Q: What chemical problem does this site pose for a binder?

A: The target is a response regulator transcription factor from an unclassified Variovorax. Its site spans helices and loops where acidic side chains lie among leucines, a proline and a tryptophan. A binder has to cover nonpolar surface while leaving the nearby charges with water or polar partners.

Q: The binder is a nanobody, and both chains are numbered sequentially, without an antibody scheme.

Target: MSPSDLTVFVIDDDAAIRSSMERLIRSVGWRVESFASADAFLERLPVAGTCCLLLDVQLPGTTGVALQDLMCEQEWELPVVFLTGQGDVPTCAASMKKGAVDFLLKPVDDELLIGALRRGLERDVARREREAHRHGLQAHLDSLSPRERQVMDGVLCGRLNKQIASDMEISEKTVKVHRGRVMEKMGVRSVAELVSLCGADLVARASAAKRESAPAD

Starting nanobody: EVQLVESGGGLVQAGGSLRLSCAASGFTVGSYRMYWYRQAPGKEREWVAAIRKDGSTYYADSVKGRFTISRDNSKNTVYLQMNSLKPEDTAVYYCNVVLKGDDGLVYPYWGQGTQVTVSS

A model of the two together, with the target as the first chain:
């Protein structure tokens, strides 16, 4: 990920703070957009790409804490670093329990601030990688025929080809054909790779689905 | 489709009252934080009031004690009761919600606004 692909959003009602943060953040090679209020930031939505929010607690209108609450309510995983001149332990603790990356008091050492923002950006890279993986997995799953999906479910449950063939009332040779197509469409070369790609959640659903489809046929 | 439609604005004398309505479709108002904003001529849009999922309410200092946000979940509608109106309350009033879209991005949704004019 190139530094120029990373964006820090700064929300602080003090123009001198916004100017100094913009200069500091640009000096690291990151993009920066600054806002005098949380409400102006909300009007900027949607935001895309890899980003982190540098957020003052005390803001006119929607406060920094209220903005964090909104993010939690919407399962909005934008990483937040608080930077404020008015710090108290209960507010810090609550914000960190809600998932803030860090909670920093003004004035802050430049290296400490950049370190916190870097951790926020790294968290957002990880989030985007998880979303890309989930999206890619869903595309693979959508490419499977119903019969191929049944074979995959059997494989994920640890069934042998003979057992899958019996369950589906088809030949073992036909199961091997479907299994080959599953491996090709899922982009994997082994059962171990298939299990790794799908994760424990999909394996659990395959096991549950087998029990529920125990048949009316 | 998410839609918000404000109504109830108009011309009123200072000290008077109005009730604004925001009819929502495409989502359930009781499930999300809902906002009222306003924008006076030549000014930036400013937050006025919010109602959370749990029913708790929050107000800008300039309207606290005079305005009341509420909702009726059976009508999927949010209200702003405005009492003791002042000329500085003159603005276009907007209803707002922030929702995560199908693409995973978070979007603000706004109504068309309703004009409130308070004469002195």
């Amino acid at each position: 990920m190139s530094p120029s692909d990373l964006t820090v959003f700064v929300i602080d009602d003090d123009a001198a703070i916004r100017s100094s943060m913009e200069r500091l953040i640009r000096s690291v090679g990151w993009r920066v957009e600054s806002f005098a209020s949380a409400d102006a930031f909300l009007e900027r939505l949607p935001v895309a790409g890899t980003c982190c929010l540098l957020l003052d607690v005390q803001l006119p209108g929607t406060t920094g804490v209220a903005l964090q609450d909104l993010m939690c309510e919407q399962e909005w995983e934008l990483p937040v670093v608080f930077l404020t001149g008015q710090g108290d332990v209960p507010t810090c603790a609550a914000s960190m329990k809600k998932g803030a990356v860090d909670f920093l008091l003004k004035p802050v050492d430049d290296e400490l601030l950049i370190g916190a923002l870097r951790r926020g950006l790294e968290r957002d890279v990880a989030r985007r990688e998880r979303e890309a993986h989930r999206h890619g997995l869903q595309a693979h799953l959508d490419s499977l025929s119903p019969r191929e999906r049944q074979v995959m479910d059997g494989v994920l449950c640890g069934r042998l080809n003979k057992q899958i063939a019996s369950d589906m009332e088809i030949s073992e040779k036909t199961v091997k054909v479907h299994r080959g197509r599953v491996m090709e469409k899922m982009g994997v070369r082994s059962v171990a790779e298939l299990v790794s790609l799908c994760g424990a959640d999909l394996v659990a659903r395959a096991s549950a689905a087998k029990r529920e489809s125990a048949p009316a046929d | 489709e998410v839609q918000l439609v404000e109504s109830g604005g108009g011309l009123v004398q200072a000290g008077g009252s109005l009730r604004l309505s925001c009819a929502a479709s495409g989502f359930t108002v009781g499930s999300y934080r809902m906002y009222w904003y306003r924008q006076a001529p030549g000014k930036e849009r400013e937050w006025v009031a919010a109602i959370r999922k749990d029913g708790s309410t929050y107000y800008a200092d300039s309207v606290k004690g005079r305005f009341t946000i509420s909702r009726d979940n059976s009508k999927n509608t949010v209200y702003l009761q405005m009492n003791s109106l002042k000329p500085e309350d003159t603005a276009v009033y907007y209803c707002n919600v922030v929702l995560k879209g199908d693409d995973g991005l978070v979007y603000p949704y706004w109504g068309q606004g309703t004009q409130v004019t308070v004469s002195s």

What kind of evidence is there?

A: Both the structures and the effects on binding are computed estimates, untested by experiment. Each variant is compared with the parent, the best design so far.

Q: What happens with Y32R in CDR1 and L105R in CDR3?

A: The binder's Tyr32 rests against target Gln74, and its Leu105 against target Pro46 and Ala48. The variant scores far below the parent and is dropped, with no reliable binding pose. Charged side chains may suit these packing positions poorly, but either change could be responsible.

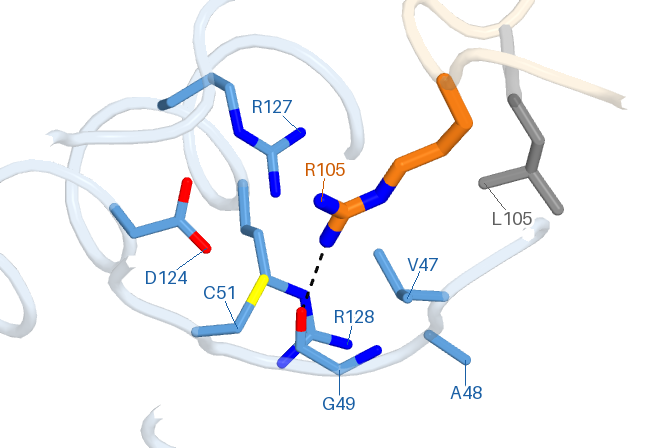
L105R near target Val47, Ala48, Arg127 and Arg128, with the old side chain gray, the new one orange and target residues blue. The close-ups each come from a single predicted structure, whose polar contacts are dashed; a bond that most other predictions lack is treated as absent in the text.

Q: What about R33Y in CDR1 with L99V in CDR3?

A: Arg33 forms a salt bridge with target Glu73, while Leu99 only grazes target Gln74. This pair also scores far below the parent. No dependable complex emerges. Tyrosine cannot form the salt bridge, a plausible cost, though its effect isn't separated from the valine's.

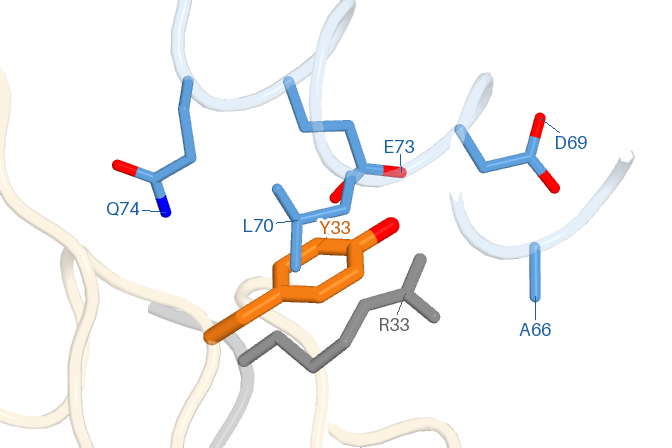
R33Y beside target Asp69, Leu70, Glu73 and Gln74.

Q: And R33D alone?

A: It reverses the charge that pairs with target Glu73. The result is a score far below the parent, which stays. The binder's placement becomes uncertain, probably because aspartate brings a negative charge toward the target's Glu73 and Asp69.

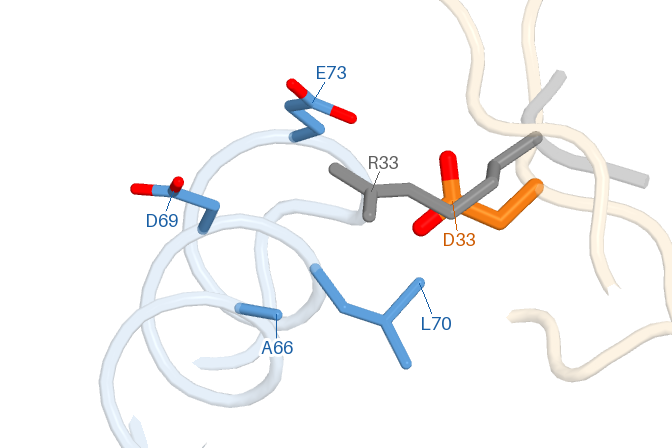
R33D with target Ala66, Asp69, Leu70 and Glu73.

Q: How do R52K in CDR2 and G104S in CDR3 fare?

A: Arg52 makes a salt bridge to target Asp69, and Gly104 has no consistent contact. This variant scores above the parent, so both changes carry forward. Lys52 just brushes target Asp69 and Glu73, and Ser104 just reaches target Glu131. Such faint contacts don't explain the gain.

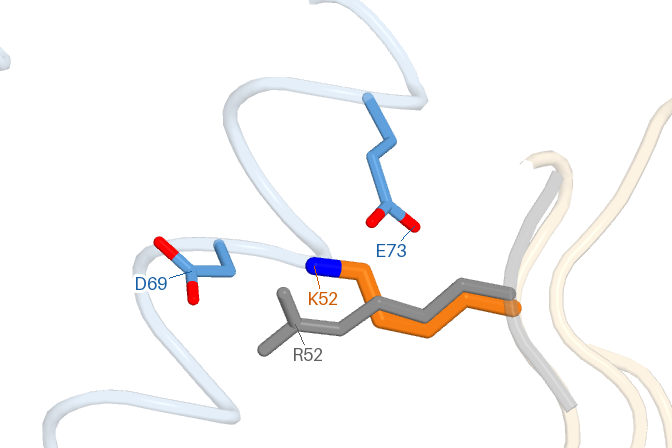
R52K near target Asp69 and Glu73.

Q: What does Y32Q do?

A: It replaces the CDR1 ring that lies against target Gln74. Scoring above the parent, the variant takes its place. Gln32 now hydrogen-bonds to that same target glutamine. An amide can both donate and accept hydrogen bonds, so it probably matches another amide better than the ring does here.

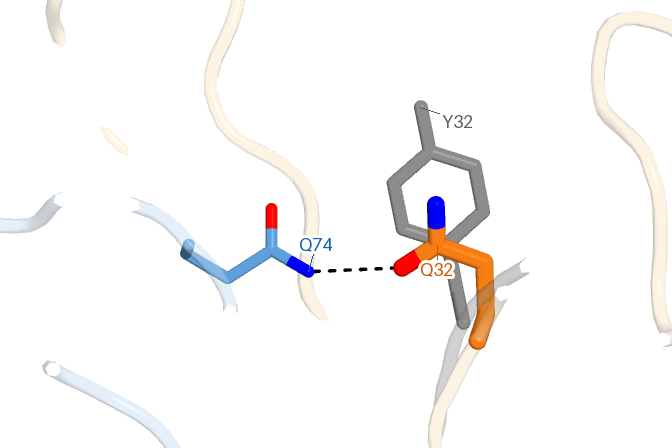
Y32Q beside target Gln74.

Q: Suppose CDR3 takes L99F and Y107S together?

A: Leu99 has only a glancing contact with target Gln74, whereas Tyr107 sits against target Pro46. The pair scores far below the parent and is discarded. Its pose is unresolved. Aromatic rings pack well on proline, so serine may remove useful surface, although the bulkier Phe99 could also disturb the binder's loop.

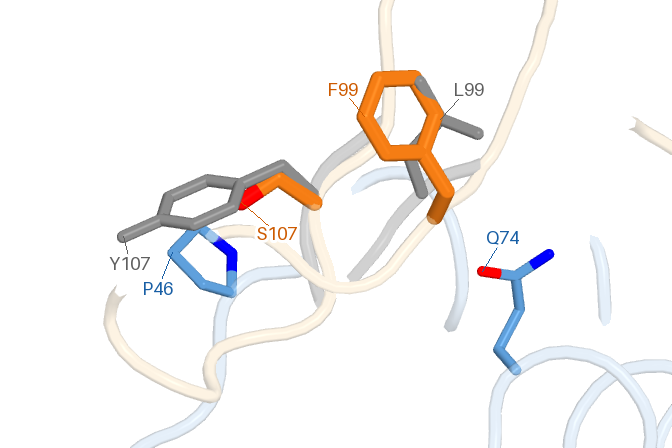
Y107S and L99F with target Pro46 and Gln74.

Q: And K52R with Y107D?

A: Lys52 lightly touches target Asp69 and Glu73, and Tyr107 covers target Pro46. Again the variant scores far below the parent, with no trustworthy pose. Aspartate removes the ring and adds negative charge near an acidic site, which seems unfavorable, but the arginine may share the blame.

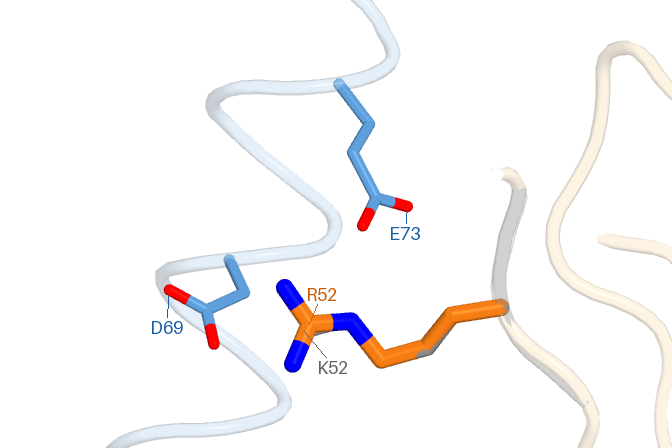
K52R near target Asp69 and Glu73, with the variant laid onto the parent's pose.

Q: What comes of Y35L in CDR1 plus L105Y?

A: Tyr35 skims target Thr62 and Leu70, and Leu105 lies against target Pro46 and Ala48. Together the changes score far below the parent, and neither is kept. The prediction settles on no clear arrangement. Tyrosine might fit poorly in the leucine's place, but there are no contacts to confirm that.

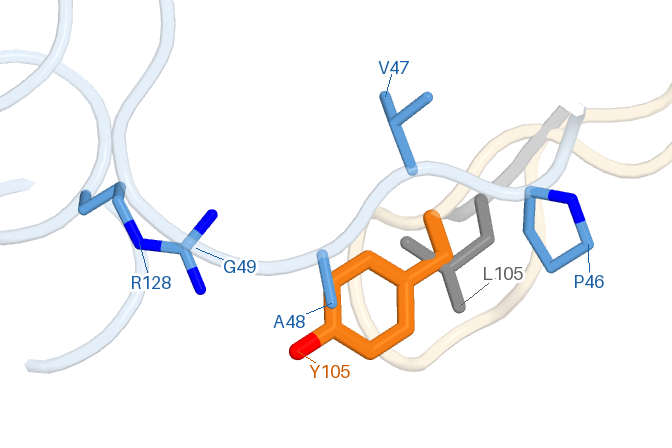
L105Y among target Pro46, Val47, Ala48 and Arg128.

Q: What does K52R do by itself?

A: It restores the starting arginine where lysine brushes target Asp69 and Glu73. This scores far below the parent, so lysine stays. Arg52 makes only marginal contact with target Ala66 and Asp69. The charge is unchanged, and the contacts don't account for so large a drop. It does mean that Y107D cannot simply be blamed for the earlier paired loss.

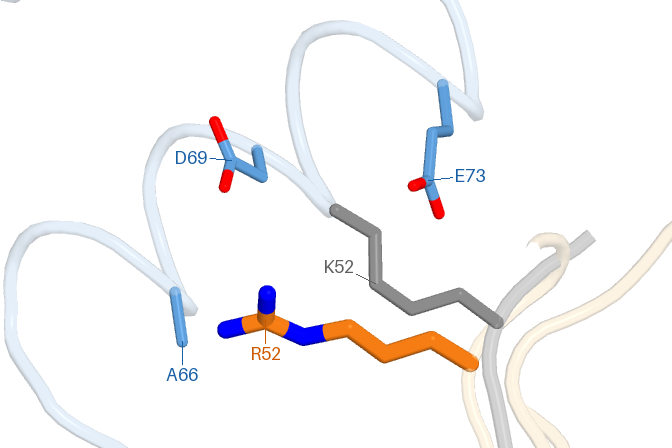
K52R with target Ala66, Asp69 and Glu73.

Q: How about Y35V with S104G?

A: Both old residues make slight contacts, Tyr35 with target Thr62 and Leu70, and Ser104 with target Glu131 and Arg134. The variant scores above the parent and replaces it, returning position 104 to glycine.

Neither new residue touches the target steadily, but the interface shifts. The binder's Arg33 gives up its salt bridge to target Glu73, and instead packs against and hydrogen-bonds to target Thr62. Binder Val98 loses its backbone hydrogen bond to target Gln74, and Leu105 its packing against target Ala48. The smaller valine may leave room for this rearrangement, though neither change is tested alone.

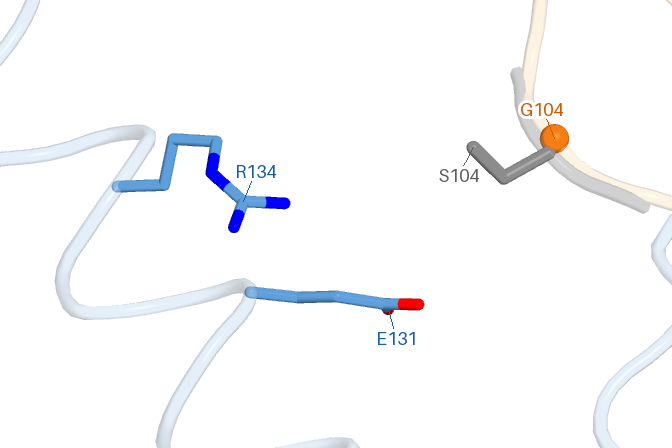
S104G near target Glu131 and Arg134.

Q: What follows from L99F and K100Y in CDR3?

A: Leu99 grazes target Gln74. Lys100 has a backbone hydrogen bond to that residue and also bonds to the backbone of target Glu75. The variant scores far below the parent and is set aside, lacking a credible pose. Losing the lysine's polar contact may matter, but L99F appears in an earlier heavy loss too, so the cause remains open.

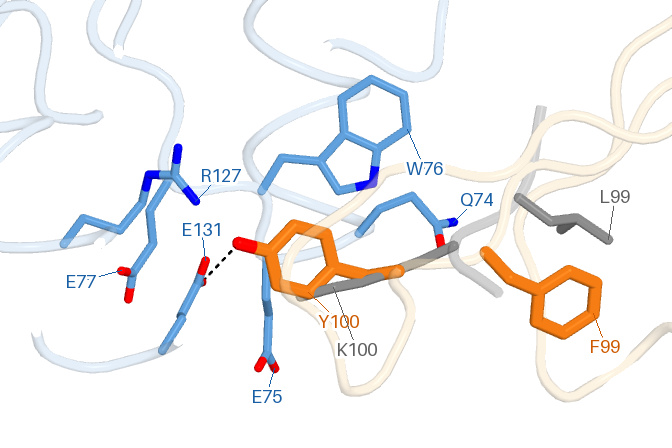
K100Y and L99F near target Gln74, Glu75 and Trp76.

Q: What about P108I, further along CDR3?

A: Pro108 rests on target Leu45. Isoleucine scores about level with the parent and isn't adopted. It reaches target Leu42 as well as Leu45, while the binder's Arg33 stops packing against target Thr62. The gain and loss may offset each other.

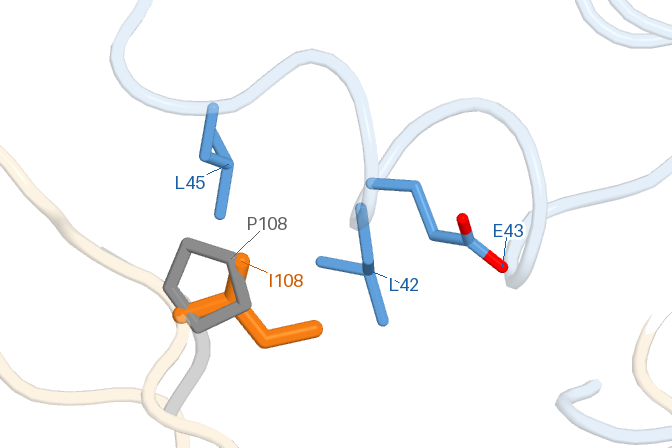
P108I beside target Leu42, Glu43 and Leu45.

Q: And K52Y?

A: In the current parent, Lys52 forms a salt bridge with target Asp69. The score is essentially unchanged, and lysine is retained. Tyr52 leans on target Ala66 instead, suggesting that packing can stand in for the charge pair in this setting.

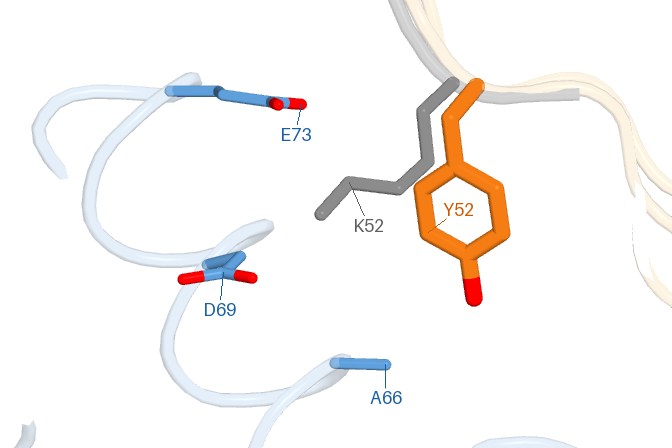
K52Y with target Ala66, Asp69 and Glu73.

Q: How does P108L compare?

A: It again replaces the proline lying on target Leu45. Variant and parent score about the same, so proline stays. Leu108 lies against target Glu43, and binder Val98 regains its backbone hydrogen bond to target Gln74. The position seems to accept several nonpolar shapes.

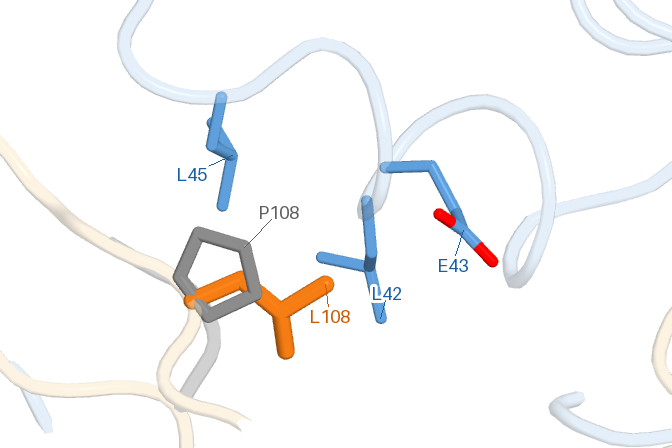
P108L beside target Leu42, Glu43 and Leu45.

Q: What happens when K52R comes with Y107F?

A: Lys52 pairs with target Asp69, and Tyr107 covers target Pro46. This variant scores on a par with the parent, which is kept. Arg52 packs against target Asp69 and forms the salt bridge. Phe107 still covers target Pro46, although binder Leu105 loses contact with it.

The tyrosine hydroxyl therefore looks dispensable. Arginine's earlier penalty isn't apparent here, so its effect probably depends on the rest of the binder, which now differs at positions 35, 104 and 107.

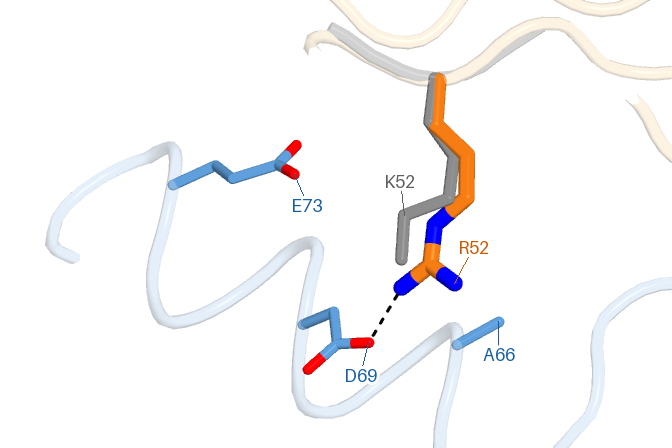
K52R near target Ala66, Asp69 and Glu73.

Q: And V98I in CDR3?

A: Val98 nestles against target Leu42 and Leu70. Isoleucine scores neither clearly above nor below the parent, and valine remains. Ile98 keeps those contacts and adds target Leu45, so valine may already supply the packing that matters.

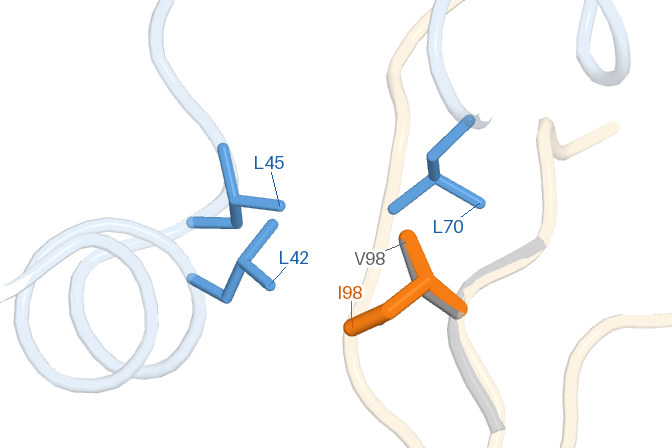
V98I among target Leu42, Leu45 and Leu70.

Q: Which design is best overall?

A: The one carrying Y32Q, Y35V and R52K. It scores far above the starting nanobody, and its interface is predicted with confidence.

Final nanobody: EVQLVESGGGLVQAGGSLRLSCAASGFTVGSQRMVWYRQAPGKEREWVAAIKKDGSTYYADSVKGRFTISRDNSKNTVYLQMNSLKPEDTAVYYCNVVLKGDDGLVYPYWGQGTQVTVSS

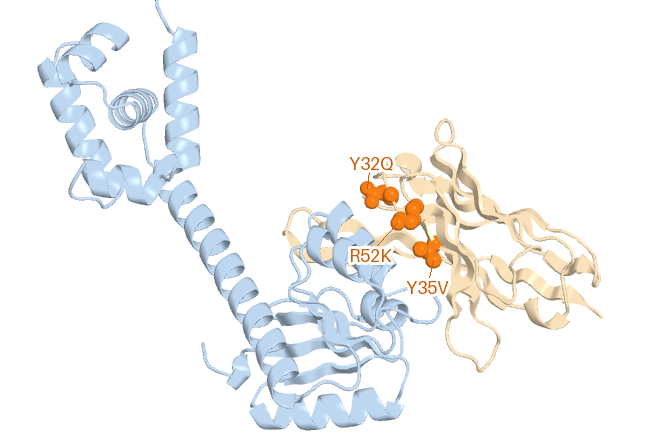
The whole final complex, with the target pale blue, the binder pale orange and the side chains changed by Y32Q, Y35V and R52K as orange spheres.

Q: So what does this target want from a binder?

A: The predictions favor a CDR3 that lays nonpolar side chains over the target's nonpolar ones. Binder Val98 meets target Leu42 and Leu70, Leu105 and Tyr107 meet target Pro46, Val106 meets target Trp76, and Pro108 meets target Leu45. An aromatic ring appears to suit position 107, while extra bulk at 98 or 108 brings no clear benefit.

Around that patch, they favor polar partners: Gln32 for target Gln74, Arg33 for target Thr62, and Lys100 for target Gln74 and the Glu75 backbone. Lysine at 52 pairs with target Asp69, though tyrosine does about as well and arginine varies with context. A small valine at 35 is favored, at least alongside Gly104. The framework contributes too, with Tyr37 hydrogen-bonding to target Asp39, Trp47 against target Asp39 and Gly61, and Trp110 against target Glu43.

The clearest thing to avoid is an acid at binder position 33. Paired changes also argue, less firmly, against removing the ring at 107, putting arginine or tyrosine at 105, or placing aromatic residues at 99 and 100.